# A nanobody against a Paenibacillus thioredoxin family protein

The target is a thioredoxin family protein from Paenibacillus: MRLLKFYQENCAPCKSVDTFLKNNDVEFQDIHAFDQAHLSAAYAIGSVPTLILLNDDGNEVGRSIGFKPEEIKALVSQFLI

The starting binder is a nanobody: QVQLVESGGGLVQAGGSLRLSCAASGFTSNIYDMYWYRQAPGKEREWVAAIDKDDGDTEYADSVKGRFTISRDNAKNTVYLQMNSLKPEDTAVYYCYVYDLTDYWGQGTQVTVSA

The predicted pose of the binder on its target:
Amino acid sequence: MRLLKFYQENCAPCKSVDTFLKNNDVEFQDIHAFDQAHLSAAYAIGSVPTLILLNDDGNEVGRSIGFKPEEIKALVSQFLI
Amino acid sequence: QVQLVESGGGLVQAGGSLRLSCAASGFTSNIYDMYWYRQAPGKEREWVAAIDKDDGDTEYADSVKGRFTISRDNAKNTVYLQMNSLKPEDTAVYYCYVYDLTDYWGQGTQVTVSA
């Protein structure tokens, strides 16, 4: 399982997601949504922040859009067990 | 142009209530996810509550759960924060916020809760 976090500058909920994940010891890969536009297109990213959960085969198994701590907990609980 | 205007702040005794409003304009075609943030003196701005643009689902910081309620009136493009059982620790400038390609912040409204 691997977590991708799509973000941009000047995005308060992006910082909120970053802080939330770090406070819960969740590892993630930052992807700048504008600088890595090919990845944003590949995952159909329409807004930031967006979290994409990938399985070991690299396939998307879930996502969370915006800063929604209960939704994010549910998303990441899959590899906290 | 995009504008967010907060109102309803003031001075209140501990245990009291206030209702904040945030009127949004310049968002001509969409209702956006809307957030409340606050900043206490000497602290960084922190997230308080959010309401989802699509389903109206709500989420809250742990420090305010059960005391604060975010709600929306889509006809007026207005978001509310009902703040009950206020504590001195809730003293802060409260900001309405929208993300749409960049930050959009309101001017802030001061809430002061006296012991």

The site spans the target's Gln8 to Ser16, Gly46 to Pro49, and Ile65 to Glu71. Numbering runs sequentially along each chain, without an antibody scheme. All structures and binding changes here are computed, not measured. Each candidate mutates the template, the best binder so far.

## The binder's loops around Pro13 and Lys68

Which is predicted to bind more strongly, the template or a candidate with tyrosine 97 to valine, tyrosine 99 to tryptophan, threonine 102 to valine and aspartate 103 to threonine? The template, by a wide predicted margin. Its Tyr97 lies against the target's Ala12 and Pro13, Tyr99 hydrogen-bonds to the target's Gln8, and Asp103 holds the target's backbone from Asn10 to Ala12. With all these changed, the candidate finds no reliable placement.

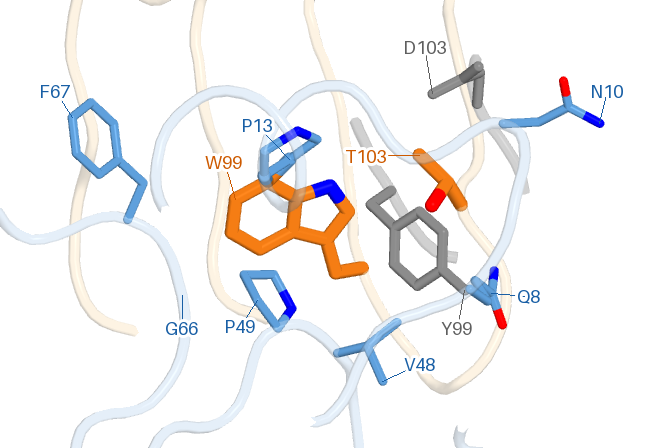
Tyrosine 99 to tryptophan and aspartate 103 to threonine near the target's Gln8, Asn10 and Val48, with old side chains gray, new ones orange and target residues blue. Throughout, dashed lines are the polar contacts of just the one model drawn; the description keeps to bonds found in a majority of the models.

Do aspartate 52 to leucine and leucine 101 to phenylalanine damage the interface? Yes, predicted binding suffers badly. Leucine cannot keep Asp52's salt bridge to the target's Lys68, while Leu101 only grazes the target's Gln8. The new pose is uncertain, so either mutation could be responsible.

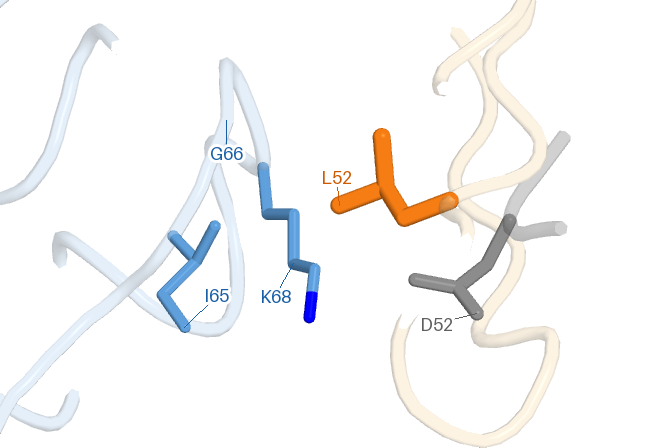
Aspartate 52 to leucine near the target's Ile65, Gly66 and Lys68.

Is the version with tyrosine 35 to isoleucine and tyrosine 99 to phenylalanine a better binder than the template? No, it is predicted to be far poorer, with no dependable pose. Both mutations remove hydroxyls, which may matter because Tyr35 hydrogen-bonds to the target's Phe67 backbone and Tyr99 to its Gln8.

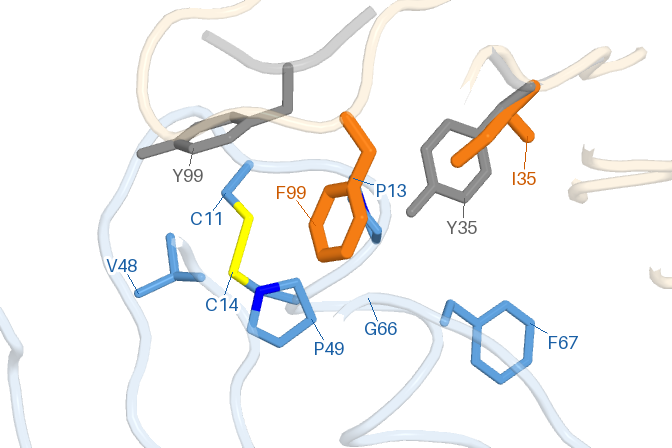
Tyrosine 99 to phenylalanine and tyrosine 35 to isoleucine, overlaid near the target's Pro13, Val48 and Phe67.

## CDR2 and the helix at Glu70

Do aspartate 52 to asparagine, glutamate 59 to tyrosine, tyrosine 99 to valine and leucine 101 to glutamine make a better binder? No, a much worse one in the model, which cannot settle on a complex. The template's Glu59 hydrogen-bonds to the backbone of the target's Glu70 and Glu71. Exposed amides near a helix's start suit a carboxylate, and tyrosine is probably a poor substitute.

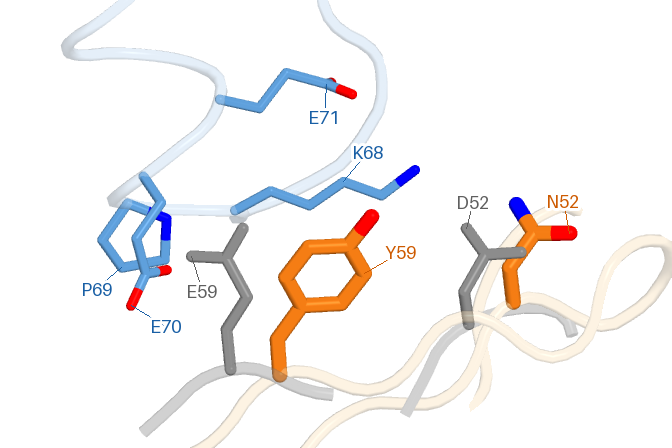
Glutamate 59 to tyrosine and aspartate 52 to asparagine beside the target's Lys68 through Glu71.

How does glutamate 59 to lysine with aspartate 103 to glutamine rank against the template? The template is predicted to bind far more strongly. Acids that hold the target's backbone at both ends of the site disappear, and lysine may also repel the target's Lys68. The candidate's own contacts remain unresolved.

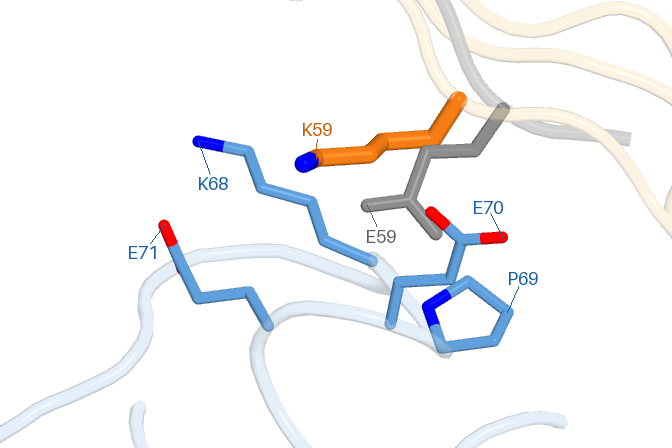
Glutamate 59 to lysine beside the target's Lys68 through Glu71.

## Tyr99 and the loop edges

Is the interface harmed by tyrosine 35 to histidine and tyrosine 99 to glutamate? Yes, the expected loss is large, and no clear pose emerges. The template's rings cover the target's Pro13, Cys11 and Val48. A smaller ring and a charged chain plausibly suit these nonpolar surfaces less well.

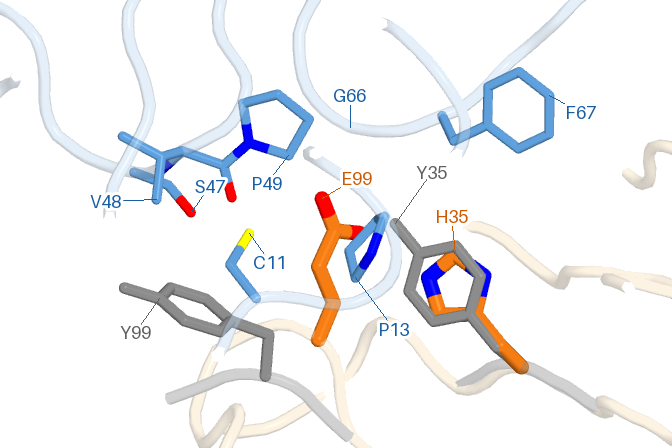
Tyrosine 99 to glutamate and tyrosine 35 to histidine, overlaid near the target's Cys11, Pro13 and Val48.

Does a candidate with glutamate 59 to aspartate, tyrosine 97 to valine, tyrosine 99 to lysine and leucine 101 to isoleucine beat the template? No, it is modelled as far poorer and docks unconvincingly. Aspartate may fall short of the target's Glu70 backbone, and CDR3 loses its rings against the target's Pro13 and Val48.

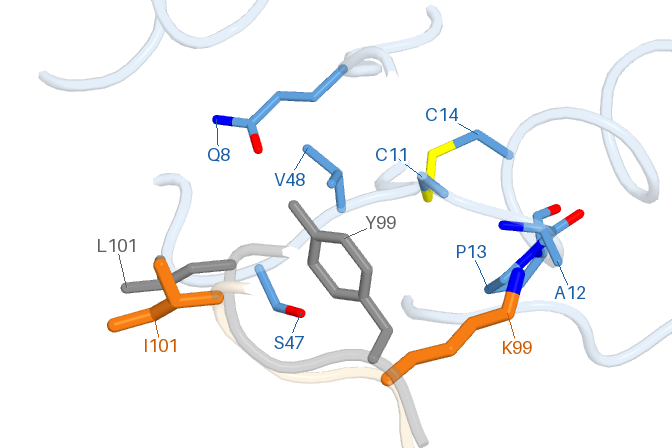
Tyrosine 99 to lysine and leucine 101 to isoleucine, overlaid near the target's Gln8, Cys11 and Val48.

Do isoleucine 31 to asparagine, aspartate 54 to glycine, aspartate 100 to tyrosine and leucine 101 to arginine improve the binder? No, predicted binding is much worse, with no trustworthy pose. Of these residues, only Leu101 even brushes the target, at Gln8, so the contacts do not explain the loss.

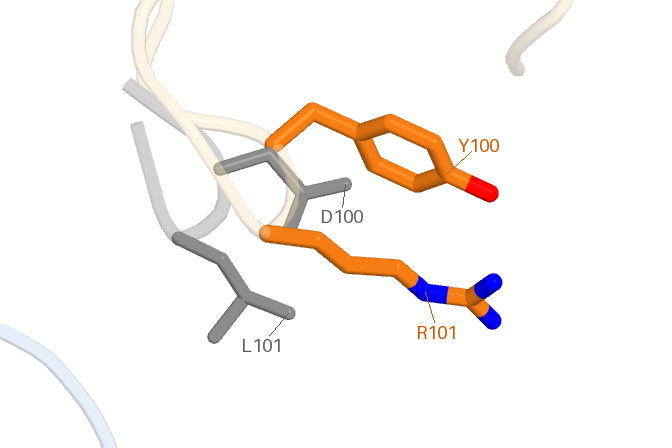
Leucine 101 to arginine and aspartate 100 to tyrosine, overlaid on the template pose, with no target residue close enough to draw.

Which is expected to be stronger, the template or a candidate with aspartate 52 to glycine, aspartate 55 to phenylalanine, tyrosine 99 to arginine and threonine 102 to serine? The template, by far, in the prediction. The candidate, whose placement is doubtful, gives up Asp52's bridge to the target's Lys68 and Tyr99's ring against its Val48. Asp55 and Thr102 have little or no contact to lose.

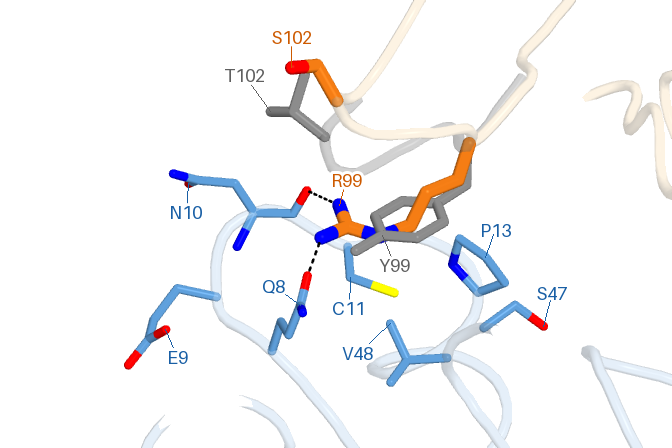
Tyrosine 99 to arginine and threonine 102 to serine near the target's Gln8, Asn10 and Val48.

## Positions 50 and 103

Do alanine 50 to isoleucine and aspartate 103 to glutamate damage the interface? No, they are predicted to benefit binding. Ala50 only skims the target's Phe67, whereas the larger Ile50 rests against the target's Lys68, whose long side chain offers nonpolar surface. Glu103 still touches the target's Asn10 and bonds to its Ala12 backbone, but loses the hydrogen bonds to its Asn10 and Cys11 backbone. Added packing may explain the gain, though neither mutation is tested alone. Both enter the template.

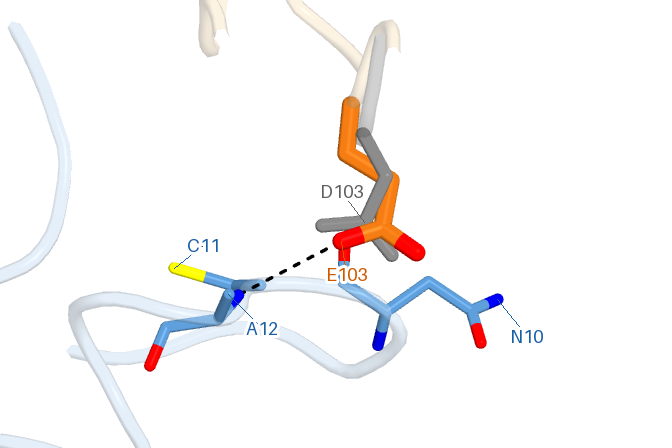
Aspartate 103 to glutamate beside the target's Asn10, Cys11 and Ala12.

Is the version with isoleucine 50 to tyrosine, aspartate 52 to asparagine, tyrosine 99 to leucine and glutamate 103 to alanine better than this template? No, it is predicted to be far poorer and cannot be placed reliably. Both residues changed beside the target's Lys68 could matter, as could losing Tyr99's hydroxyl and Glu103's carboxylate.

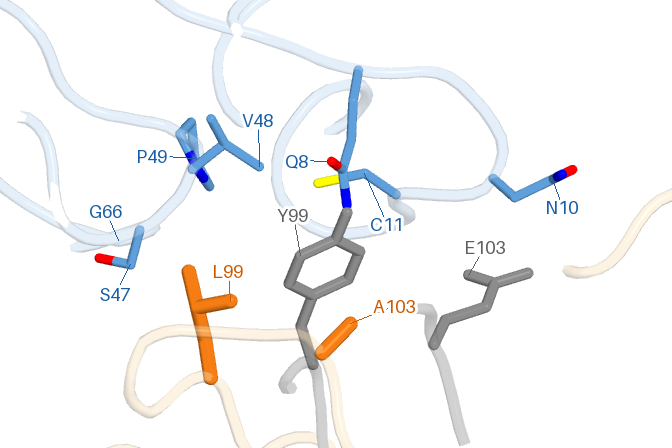
Tyrosine 99 to leucine and glutamate 103 to alanine near the target's Gln8, Asn10 and Val48.

Do tyrosine 35 to histidine and glutamate 103 to isoleucine make a better binder? No, a much worse one by computation, with an uncertain pose. Histidine may not reach the target's Phe67 backbone as Tyr35 does, and isoleucine's side chain cannot hydrogen-bond to the target's Ala12.

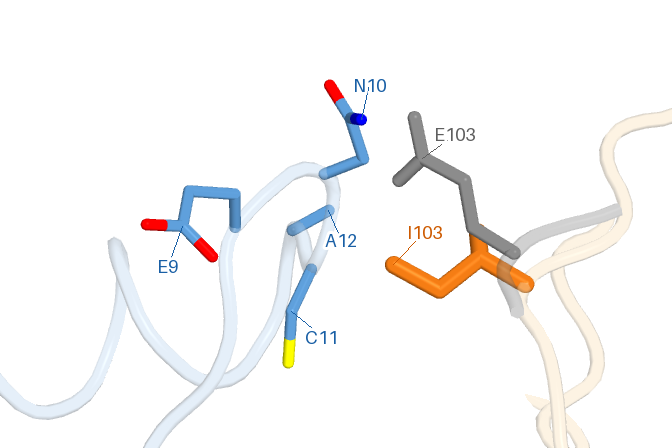
Glutamate 103 to isoleucine, overlaid beside the target's Glu9 through Ala12.

How do tyrosine 35 to methionine, tyrosine 97 to proline, tyrosine 99 to histidine and glutamate 103 to tyrosine rank against the template? The template appears far stronger in the model, and the candidate's contacts are unclear. The tyrosines surrounding the target's Cys11 to Pro13 all go, and proline may distort the strand entering CDR3.

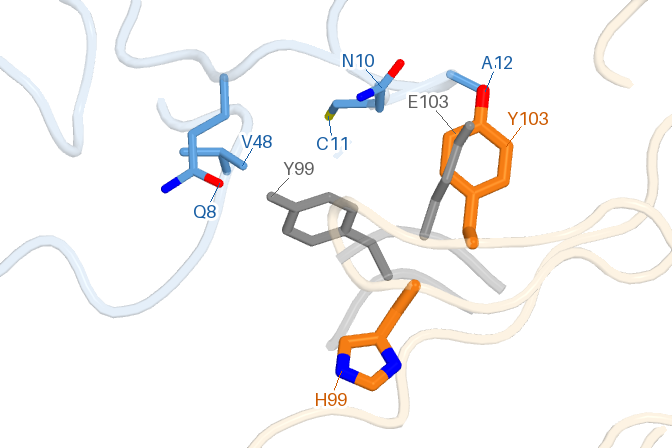
Tyrosine 99 to histidine and glutamate 103 to tyrosine, overlaid near the target's Gln8, Asn10 and Ala12.

Do tyrosine 97 to valine and glutamate 103 to asparagine hurt the interface? Yes, predicted binding falls sharply and the pose is unsettled. Both original residues hydrogen-bond to the target's Ala12 backbone. Valine's side chain cannot, and neutral asparagine may be a weaker partner than glutamate.

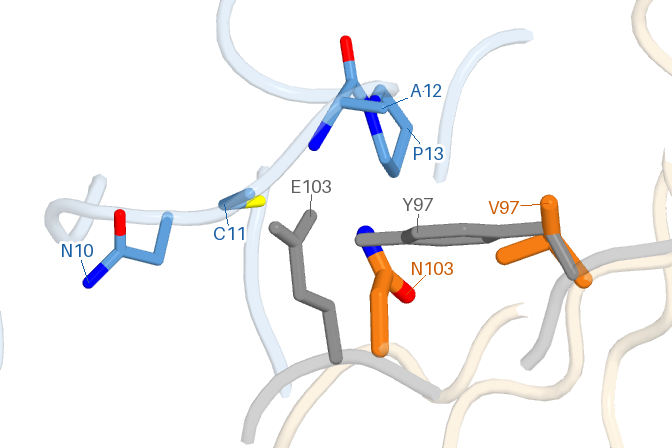
Glutamate 103 to asparagine and tyrosine 97 to valine, overlaid beside the target's Asn10 through Pro13.

Is isoleucine 50 to lysine with glutamate 103 to isoleucine better than the template? No, it is expected to be far poorer, with no convincing complex. Lysine puts a positive charge where Ile50 meets the target's Lys68, and the acid facing the target's Ala12 is lost. Either could contribute.

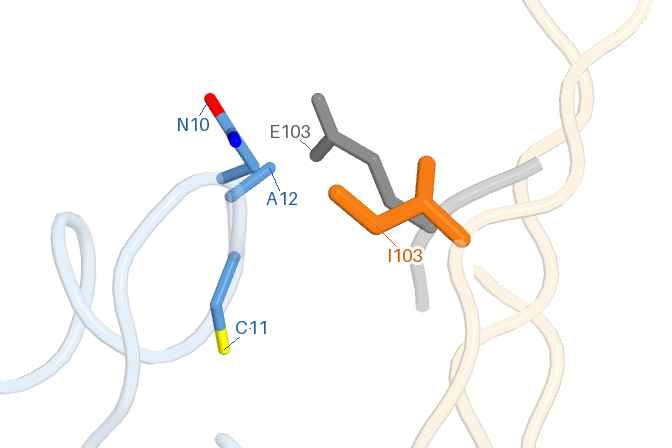
Glutamate 103 to isoleucine, overlaid beside the target's Asn10, Cys11 and Ala12.

## CDR1 and its neighbors

Do tyrosine 35 to phenylalanine and tyrosine 97 to tryptophan improve the binder? No, it is much worse in the prediction, and its placement is unreliable. Both positions stay aromatic, so the tyrosines' exact shape, or their hydrogen bonds to the target's Phe67 and Ala12 backbone, may be what counts.

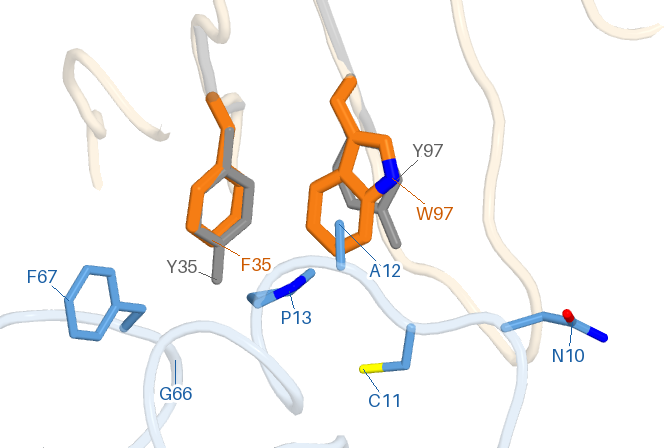
Tyrosine 97 to tryptophan and tyrosine 35 to phenylalanine, overlaid near the target's Ala12, Pro13 and Phe67.

Which is predicted to bind more strongly, the template or a candidate with aspartate 33 to glutamate, methionine 34 to arginine, aspartate 52 to glycine and glutamate 103 to aspartate? The candidate, by a large computed margin. Where Asp33 has no lasting contact, the longer Glu33 hydrogen-bonds to the target's Ser47 and lies against its Ile65. Arg34, like Met34, makes no consistent contact. Gly52 hardly reaches the target's Lys68, but the binder's Asp57 takes over the salt bridge, so Asp52 is evidently replaceable in this setting.

The restored Asp103 regains its backbone hydrogen bond with the target's Asn10. The binder's Ile50 and Tyr99 add packing on the target's Gly66 and Gln8 respectively, while its Glu59 slips off the target's Pro69. No single mutation can take the credit, and all four are kept.

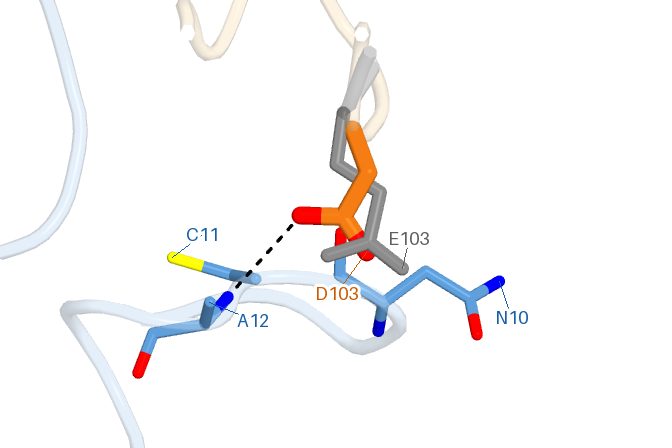
Glutamate 103 to aspartate beside the target's Asn10, Cys11 and Ala12.

## What this target wants

This last candidate is the best overall, with a confidently modelled interface and far stronger predicted binding than the start: QVQLVESGGGLVQAGGSLRLSCAASGFTSNIYERYWYRQAPGKEREWVAIIGKDDGDTEYADSVKGRFTISRDNAKNTVYLQMNSLKPEDTAVYYCYVYDLTDYWGQGTQVTVSA

It differs from the start at Glu33, Arg34, Ile50 and Gly52.

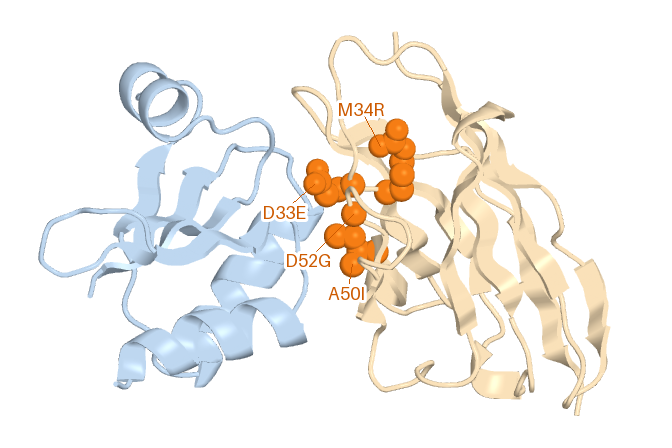
The whole final complex, with the target pale blue, the binder pale orange and side chains that differ from the start as orange spheres.

The predictions favor tyrosines at binder positions 35, 97 and 99, combining hydrogen bonds with packing around the target's Cys11 to Pro13. They favor glutamate at 59, facing the target's backbone at Glu70 and Glu71, and an acid at 103, facing it at Ala12. In the framework, the binder's Trp47 covers the target's Phe67 and Pro69, its Trp105 meets the target's Ala12, and its Lys65 pairs with the target's Glu70.

Around the target's Lys68, the favored designs offer a branched nonpolar side chain at binder position 50 and a nearby acid, either Asp52 or Asp57. The best also reaches the target's Ser47 with glutamate at 33.

The predictions argue against replacing the three tyrosines, even with other aromatics, or removing the charge at 59 or 103. Because mutations always come in groups, these preferences are inferred from combinations and are not established for any position alone.